# Recognition of a Carboxylesterase Surface by a Minibinder

The target was a carboxylesterase from Synechococcales, and the starting design was a 67-residue minibinder. All structures and binding changes described here came from computational prediction, with no laboratory measurement.

Target sequence: MSASHQAFSLPGGAVTVVLIHGFTGSPSEMQLLAESLNAQGYGVEVPLLVGHGTTLNDLMGVHPQQWIDPLDALITRLLSEGQSVVVGGLSLGSILSLQLALRHPQIKALLLYSPPIRSGDPRRFLAPLLVRFTQSLPKPASDFFDPIAAQRLWSYDRYPVVTSARVLDLISRTRKQLTKIQQPLLAIASRRDKVISASGIELLMRNVQSSPRELHWLERSGHAITVDAEWTMVRDLSLDFLRKIF

Starting design: RRSRLVHSGDYYDYDYDPNDPDYRRLRRPWTIDIYNPRGRVKYRFYVYPYPDEPRKSRVYVYEYEDD

The two are predicted to dock like this:
């Protein structure tokens, strides 16, 4: 099955993993990991965030609550069906996973891929000013190590400035709530990631109250670790971690 | 191309970490360019970090004339 712009579900047993794609991205970012988890018996839900998978204009002006509310409903449904629920995501998807964990203590574990606890973009603190002068900005050059990684995903080629500012605000608020996170937590990030700050990953691990908690650093991947050169290490670390929980 | 100052002000990077190598590179003046549809600069942001206050920068925004 080729990568899709659309949400998808893979049926499984009594444990369902919800995998949330990143900002400007799509469910295609989660495809390889979703299939790998499902092959081991996990159910997998890969939602499409509001404003994604179509055109940049649909993402302009979206508020983060428009992502949180449908995810909230999905988690509530799975729990009401008696499922054990794990939530994870790439980039923004990691931040949304943390927000869901704050709202749903019953979530069994968190899988955080390249979590942007602090942005590495030097323009980040000027987002409130930038919104007054432009609707969108180009993305920096990609940081993939695997030359075919771009073929595995679909994403917009620009950042919508207003929505980006709202994402940065969500990140800032989530950072202040890290001490309330108690679920078992796996974080995987690359030392070569040009999008996030490595100090943010260290801040995450110092502040969460999770037990167990694990951090693994990759050395040969860009930001989109779920599709890059070391994605099989991401797969294996995720499966190993879940075996410890279940 | 002619330009004019359209904004100036102080901005704070509350995420600044003096121990993070990525943030240390931003202690010198730098710019952001915003382009018109023809690929020419429409706005240029000049960002001047304060020497004594590493989280604080003075920002000037210039608008360039359309031809």
């Amino acid at each position: 099955m080729s990568a899709s712009h659309q949400a998808f579900s893979l049926p499984g047993g009594a444990v369902t993993v919800v995998l949330i794609h990143g900002f400007t991205g799509s469910p295609s970012e989660m495809q390889l990991l979703a299939e790998s988890l499902n092959a081991q018996g996990y159910g997998v839900e890969v939602p499409l965030l509001v404003g994604h998978g179509t055109t940049l204009n649909d993402l302009m002006g979206v508020h983060p609550q428009q992502w949180i509310d449908p995810l909230d409903a999905l988690i509530t449904r799975l729990l009401s069906e008696g499922q054990s629920v794990v939530v994870g995501g790439l980039s923004l998807g990691s931040i949304l996973s943390l927000q869901l964990a704050l709202r749903h203590p019953q979530i069994k574990a968190l899988l955080l891929y390249s979590p942007p606890i602090r942005s590495g973009d030097p323009r980040r603190f000027l987002a409130p000013l930038l919104v007054r002068f432009t609707q969108s900005l180009p993305k920096p050059a990609s940081d993939f190590f695997d030359p075919i990684a771009a073929q595995r995903l679909w994403s917009y080629d620009r950042y919508p400035v207003v929505t980006s500012a709202r994402v940065l605000d969500l990140i800032s608020r989530t950072r202040k709530q890290l001490t309330k996170i108690q679920q078992p937590l796996l974080a995987i990030a690359s030392r070569r990631d040009k999008v996030i700050s490595a100090s943010g990953i260290e801040l995450l691990m110092r502040n969460v109250q999770s037990s167990p908690r694990e951090l693994h650093w990759l050395e040969r991947s860009g930001h989109a670790i779920t599709v890059d050169a070391e994605w099989t290490m991401v797969r294996d670390l995720s499966l190993d971690f879940l075996r410890k929980i279940f | 191309r002619r330009s004019r100052l359209v904004h100036s002000g102080d901005y704070y990077d509350y995420d600044y970490d003096p121990n993070d190598p990525d943030y240390r590179r931003l202690r010198r003046p730098w710019t952001i360019d915003i382009y018109n549809p023809r690929g020419r600069v429409k706005y240029r942001f000049y960002v001047y970090p304060y020497p004594d206050e590493p989280r604080k920068s003075r920002v000037y925004v210039y608008e360039y004339e359309d031809d």

The binder laid a four-stranded sheet against a helical stretch of the target. Its Y11, F45 and V59 met a hydrophobic patch formed by target F125, L126, L129, L130 and F133, with W30 and I32 alongside near target R123. Next to this patch, a binder loop formed salt bridges from D13, D15 and D17 to target R124, R175 and R118, respectively. Throughout, residues numbered above 100 belong to the target and the rest to the binder.

Each step was made on the current lead, the best design up to that point, and compared with it.

## 1. Positions 7 and 43

The first step combined H to M at position 7 with Y to R at position 43. The predicted effect on binding was detrimental, and the starting design remained the lead.

In the first strand, H7 had touched target L129, and methionine extended this to R132 and F133. In the third strand, arginine still met F133, as tyrosine had. Replacing an aromatic ring with a positive charge near target R132 may have been costly, but the two substitutions were not separated.

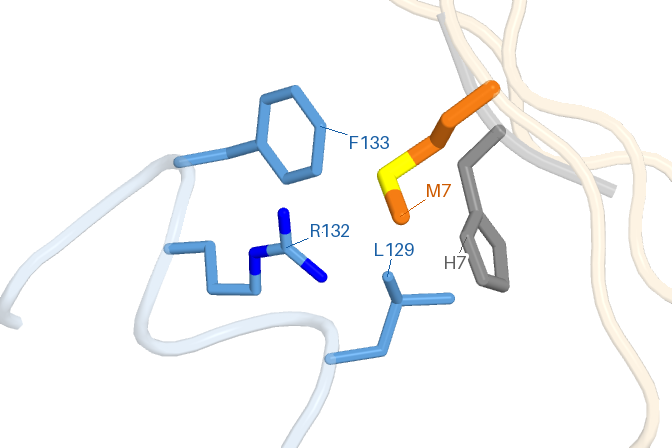
H to M at position 7 beside target L129, R132 and F133, with the old side chain in gray, the new one in orange and target residues in blue. The close-ups each come from a single predicted structure, whose polar contacts are dashed; a bond that most other predictions lack is treated as absent in the text.

## 2. Positions 6 and 16

V to F at position 6 was paired with Y to E at position 16. The variant showed a predicted loss of affinity and was set aside.

Phenylalanine in the first strand met the same target F133 as valine, while loop position 16 only grazed R124 before and after. Binder D22 gained a hydrogen bond to the S199 backbone, and V59 lost contact with L129. The larger ring may have disturbed the seating of the sheet, although the glutamate could also have contributed.

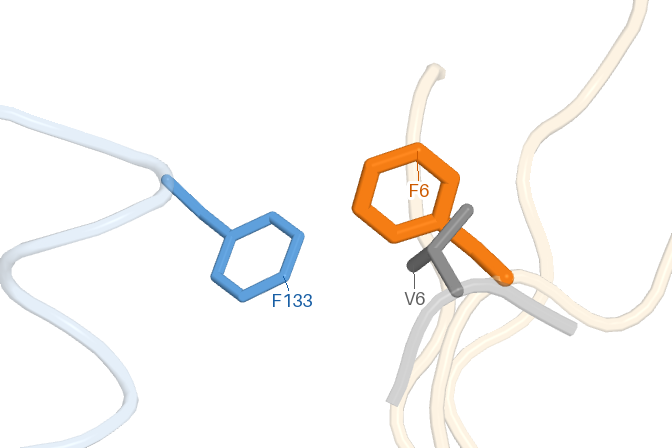
V to F at position 6, with target F133.

## 3. Position 45

A variant with F to Y at position 45 was assessed, and the predicted verdict was detrimental. The lead kept its phenylalanine.

Both rings reached from the third strand to target L129, L130 and F133. Binder H7 and R25 gained hydrogen bonds and V61 reached L129, while S57 lost F125. A plausible explanation is that the added hydroxyl was poorly accommodated among nonpolar side chains, which cannot replace the hydrogen bonds it makes with water.

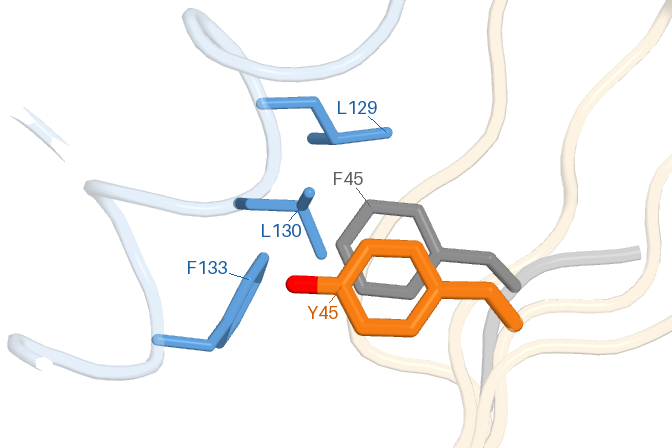
F to Y at position 45, with target L129, L130 and F133.

## 4. Positions 13 and 59

This step joined D to Q at position 13 with V to I at position 59. The predicted effect on binding was strongly detrimental, and neither was retained.

Glutamine in the loop kept contact with target F125 but lost the salt bridge to R124. Isoleucine in the fourth strand met L126 and L129, as valine had. Nearby packing shifted, with gains at binder L26 and I32 and losses at V6, W30 and S57. The missing charge pair was the most evident explanation, though this step alone could not establish it.

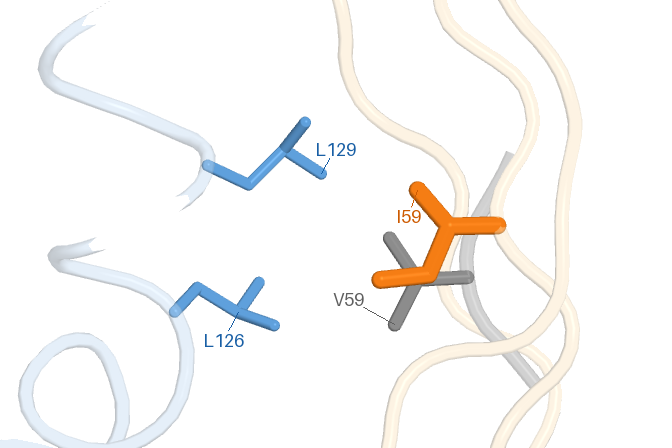
V to I at position 59, with target L126 and L129.

## 5. Positions 23 and 30

Y to W at position 23 was combined with W to F at position 30. The variant showed a predicted gain in affinity and became the current lead, carrying both substitutions forward.

Y23, in the binder's helix, had only brushed target R124, and tryptophan found no stable partner. In the second strand, F30 kept the contacts with P122 and R123 but gave up F125, while binder V47 reached L126. The smaller ring may have let the sheet settle more comfortably, although neither substitution could be credited alone.

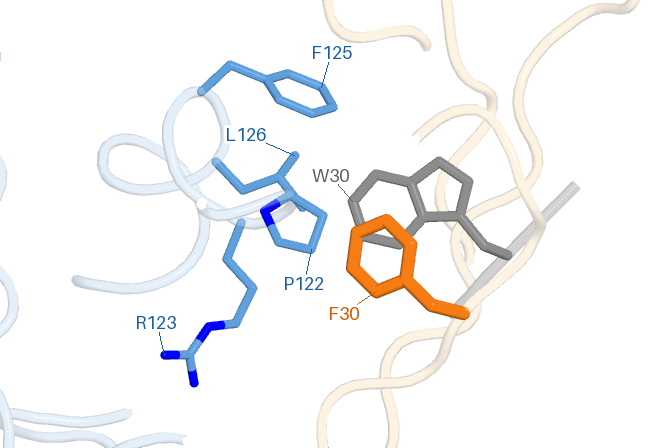
W to F at position 30, with target P122, R123, F125 and L126.

## 6. Position 34

With I to L at position 34, the predicted verdict was inconsequential, and the current lead stood.

Both side chains lay against target F133 and T134 from the second strand. They share the same size and nonpolar character, and this site appeared indifferent to where the chain branched.

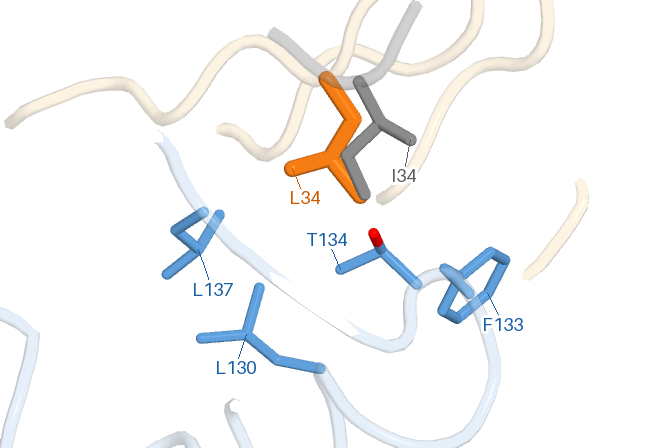
I to L at position 34, with target L130, F133, T134 and L137.

## 7. Position 45

The next substitution was F to W at position 45. Its predicted effect on binding was detrimental, so it was dropped.

Tryptophan retained target L129, L130 and F133 and added L126. However, binder V6 and I34 both lost F133, and V59 lost L129. The larger ring seems to have extended its own reach at its neighbors' expense. Together with the tyrosine result, this suggested a site closely matched to phenylalanine.

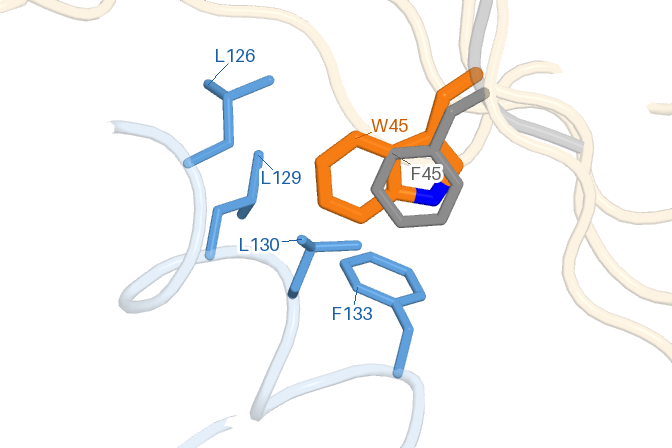
F to W at position 45, with target L126, L129, L130 and F133.

## 8. Position 12

The variant with Y to R at position 12 showed predicted parity in affinity and did not displace the current lead.

This first-strand residue made only glancing contact with target F125 in either form. Its marginal role probably explained why so large a change in chemistry mattered so little.

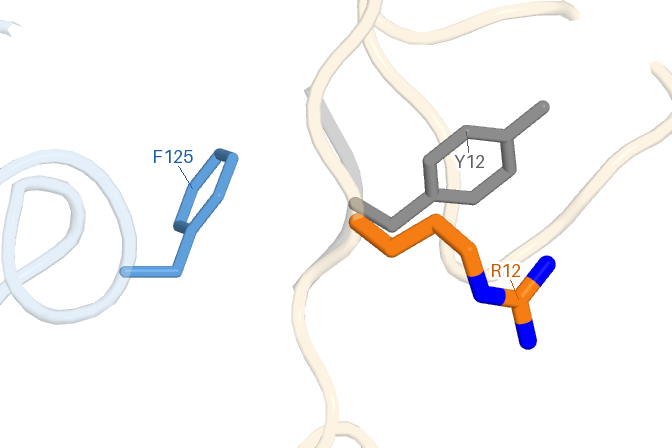
Y to R at position 12, with target F125.

## 9. Positions 6 and 26

V to I at position 6 and L to A at position 26 were assessed together. The predicted verdict was inconsequential, leaving the lead unchanged.

Isoleucine preserved the contact with target F133. In the helix, L26 had only skimmed G120 in this lead, and alanine had no lasting contact. Binder F30 also lost R123. Unless the effects offset each other, the leucine was contributing little at this stage.

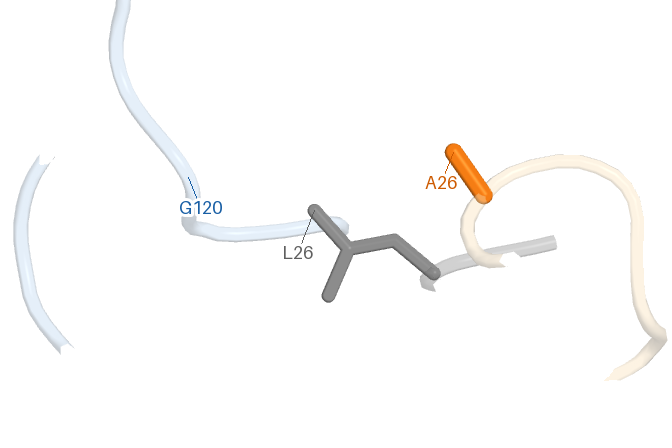
L to A at position 26, with target G120.

## 10. Position 6

V to I at position 6 was then made alone. Its predicted effect on binding was neutral, and valine stayed.

Either residue supplied a branched aliphatic surface to target F133, and the extra carbon brought no new partner. The result also implied that the alanine in the previous step had been tolerated in its own right.

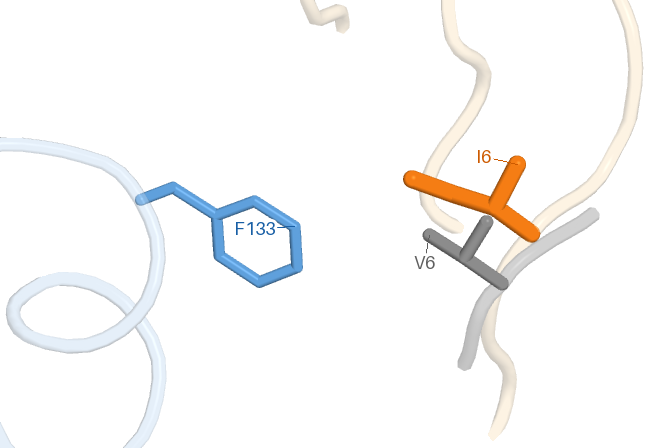
V to I at position 6, with target F133.

## 11. Positions 30 and 45

F to Q at position 30 was paired with F to L at position 45. The variant showed a predicted loss of affinity and was discarded.

Q30 exchanged packing against target P122 and R123 for a hydrogen bond to the P122 backbone. L45 kept L129 but no longer reached L130 or F133. Although binder V61 gained L129, I32 lost L130, I34 lost F133 and V47 lost L126. Removing both rings probably left the hydrophobic patch underfilled, with the share of each uncertain.

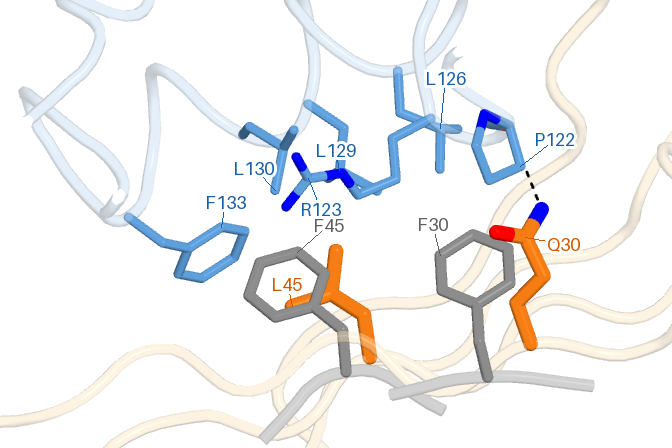
F to L at position 45 and F to Q at position 30, with target P122, R123, L126, L129, L130 and F133.

## 12. Position 23

For W to D at position 23, the predicted verdict was beneficial. This variant became the current lead.

Where tryptophan had lacked a stable contact, aspartate formed salt bridges from the helix to target R118 and R124. Binder D13 also packed against R124, the D15 backbone hydrogen-bonded to R118, and D22 bonded to the S199 backbone. D17 gave up its bridge to R118, and V47 lost L126. A carboxylate placed between the arginines apparently suited this basic surface better than a bulky ring.

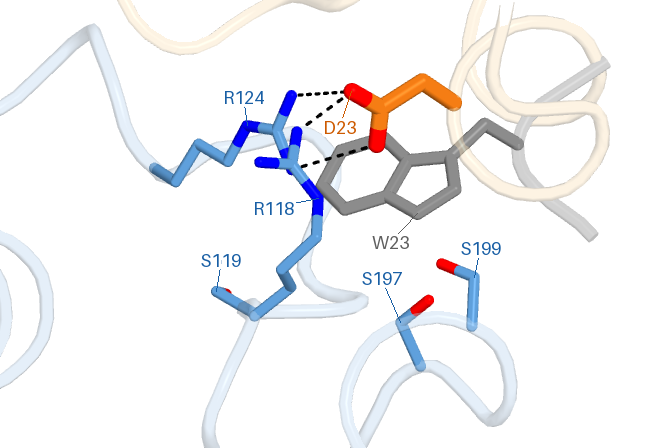
W to D at position 23, with target R118, S119, R124, S197 and S199.

## 13. Positions 23 and 59

This step combined D to N at position 23 with V to I at position 59. The predicted effect on binding was detrimental, and the current lead was kept.

Asparagine, similar in shape but uncharged, replaced the salt bridges with a hydrogen bond to target R124. Binder D17 returned to R118, while the D15 backbone lost its bond there. I59 added L126 to its L129 contact, but Y11 lost L126 and L26 lost G120. The outcome was consistent with a need for charge at position 23, though the isoleucine may have shared responsibility.

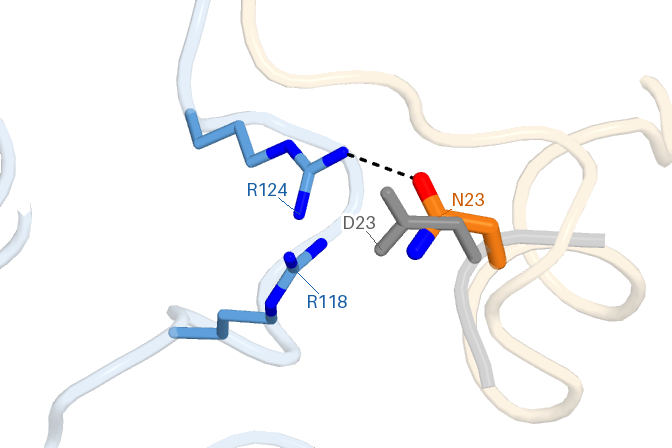
D to N at position 23, with target R118 and R124.

## 14. Positions 15 and 17

D to E at position 15 was made together with D to E at position 17. The variant showed predicted parity in affinity and was not adopted.

E15 preserved the backbone hydrogen bond to target R118 and the salt bridge to R175, while position 17 remained at the fringe of R118. Binder D22 lost a hydrogen bond to S199. The loop seemed able to absorb longer side chains that kept their charge.

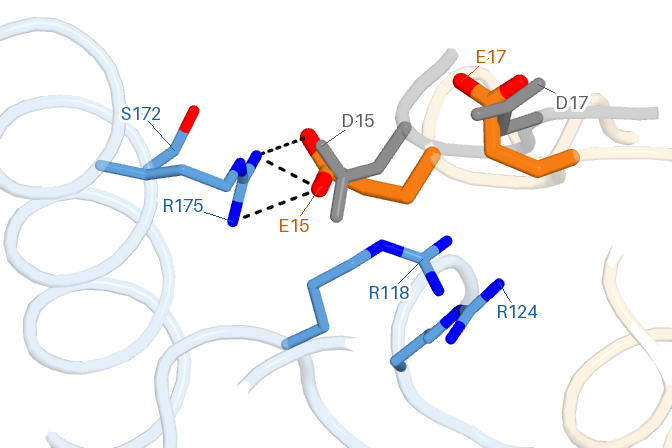
D to E at positions 15 and 17, with target R118, R124, S172 and R175.

## 15. Positions 26 and 57

L to D at position 26 and S to V at position 57 were assessed together. The predicted verdict was detrimental, and both were dropped.

In this lead, L26 rested against target G120 and P122, contacts that aspartate did not maintain. V57, in the fourth strand, met F125 as serine had. Binder D22 lost its hydrogen bonds to S199, and D13 its packing against R124. Since alanine had been tolerated at position 26 earlier, the new charge near target D121 was a plausible cause, though it was not isolated.

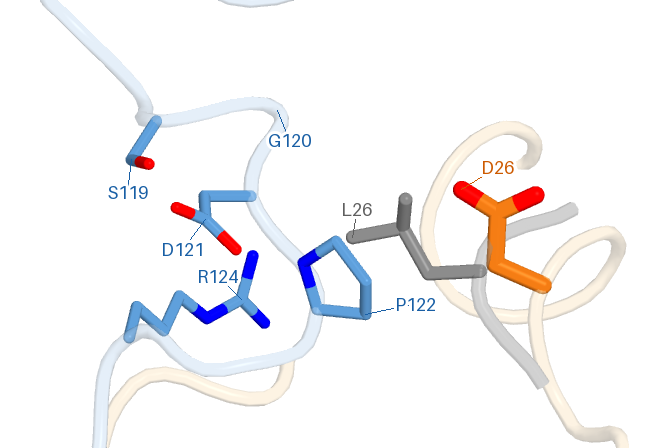
L to D at position 26, with target S119, G120, D121, P122 and R124.

## 16. Positions 13 and 34

D to Q at position 13 was combined with I to L at position 34. The predicted effect on binding was strongly detrimental, and the current lead stood.

L34 retained target F133 and T134. Q13 kept F125 but lost both packing and the salt bridge with R124. Binder D15 formed a bridge to that arginine instead, while D22 lost its hydrogen bonds to A198 and S199. The leucine had been neutral alone on an earlier lead, and both variants containing Q13 fell sharply, which pointed to D13 as an anchor.

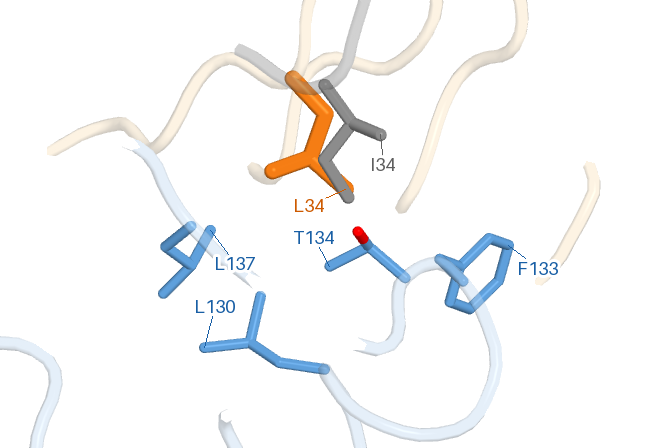
I to L at position 34, with target L130, F133, T134 and L137.

## 17. Positions 6 and 57

V to I at position 6 was paired with S to Y at position 57. The variant showed predicted parity in affinity, so the lead was unchanged.

I6 again met target F133, Y57 lay against F125 in place of serine, and binder V47 regained L126. Position 57 apparently had room for a ring but drew no clear benefit from it.

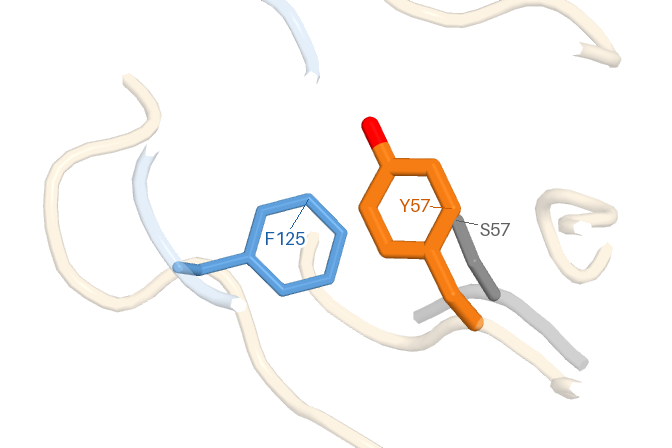
S to Y at position 57, with target F125.

## 18. Positions 11 and 15

Y to F at position 11 and D to P at position 15 were assessed together. The predicted verdict was strongly detrimental, and neither was kept.

In the first strand, F11 retained target L126 and L129 but lost F125. Proline, lacking both a charge and a backbone NH, gave up the R175 salt bridge and the R118 hydrogen bond, and touched L168 and S172 instead. Binder D17 and D20 formed bridges to K176 and R175, while D13 lost R124 and D20 lost S199. This rearrangement suggested that proline had disrupted the acidic loop, although a cost from the missing tyrosine hydroxyl could not be excluded.

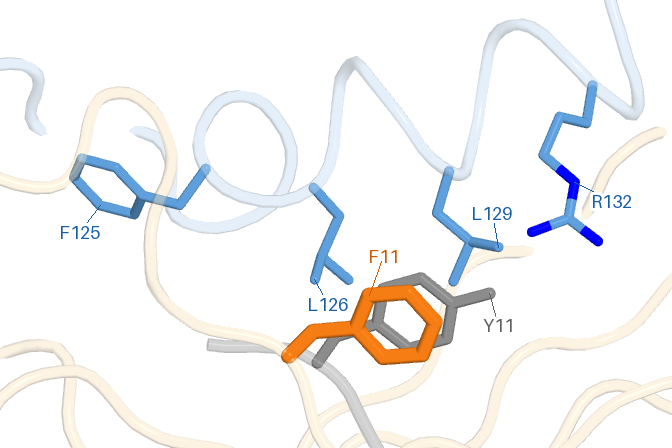
Y to F at position 11, with target F125, L126, L129 and R132.

## The resulting design

The best design overall came from step 12. It differed from the start by Y to D at position 23 and W to F at position 30, and was predicted to bind better, with a confidently modelled interface.

Final design: RRSRLVHSGDYYDYDYDPNDPDDRRLRRPFTIDIYNPRGRVKYRFYVYPYPDEPRKSRVYVYEYEDD

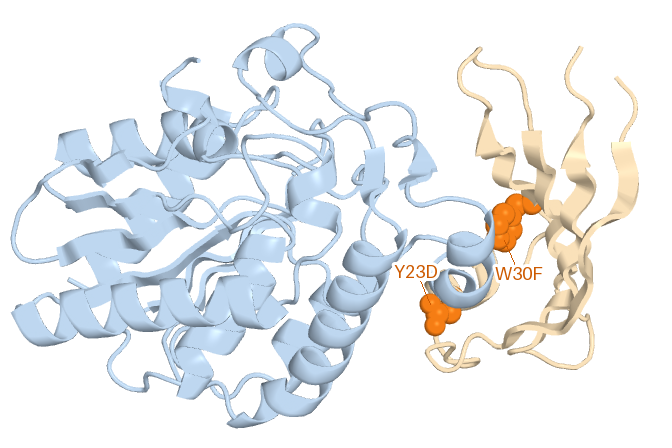
The whole final complex, with the target in pale blue, the binder in pale orange and the side chains that differ from the start as orange spheres.

## What the target asks of a binder

The predictions favored acidic side chains facing the target's arginines: D13 at R124, D23 between R118 and R124, and either aspartate or glutamate at position 15 for R175. Binder D20 and D22 extended this polar network to R118 and the region around S199. Neutral amides at positions 13 and 23 and proline at position 15 appeared only in variants with poorer predicted binding, always alongside another substitution.

On the hydrophobic patch, the predictions favored fit over bulk. Phenylalanine was preferred at position 45, against L129, L130 and F133, where a hydroxyl or a larger ring was best avoided. Y11 covered F125, L126 and L129, F30 sat against P122 and R123, and aliphatic residues at positions 6, 32, 34, 59 and 61 completed the surface. Conservative exchanges at positions 6 and 34 were tolerated, as were arginine at 12 and tyrosine at 57. Paired substitutions gave more tentative warnings against phenylalanine at 6, aspartate at 26, glutamine at 30, arginine at 43 and isoleucine at 59.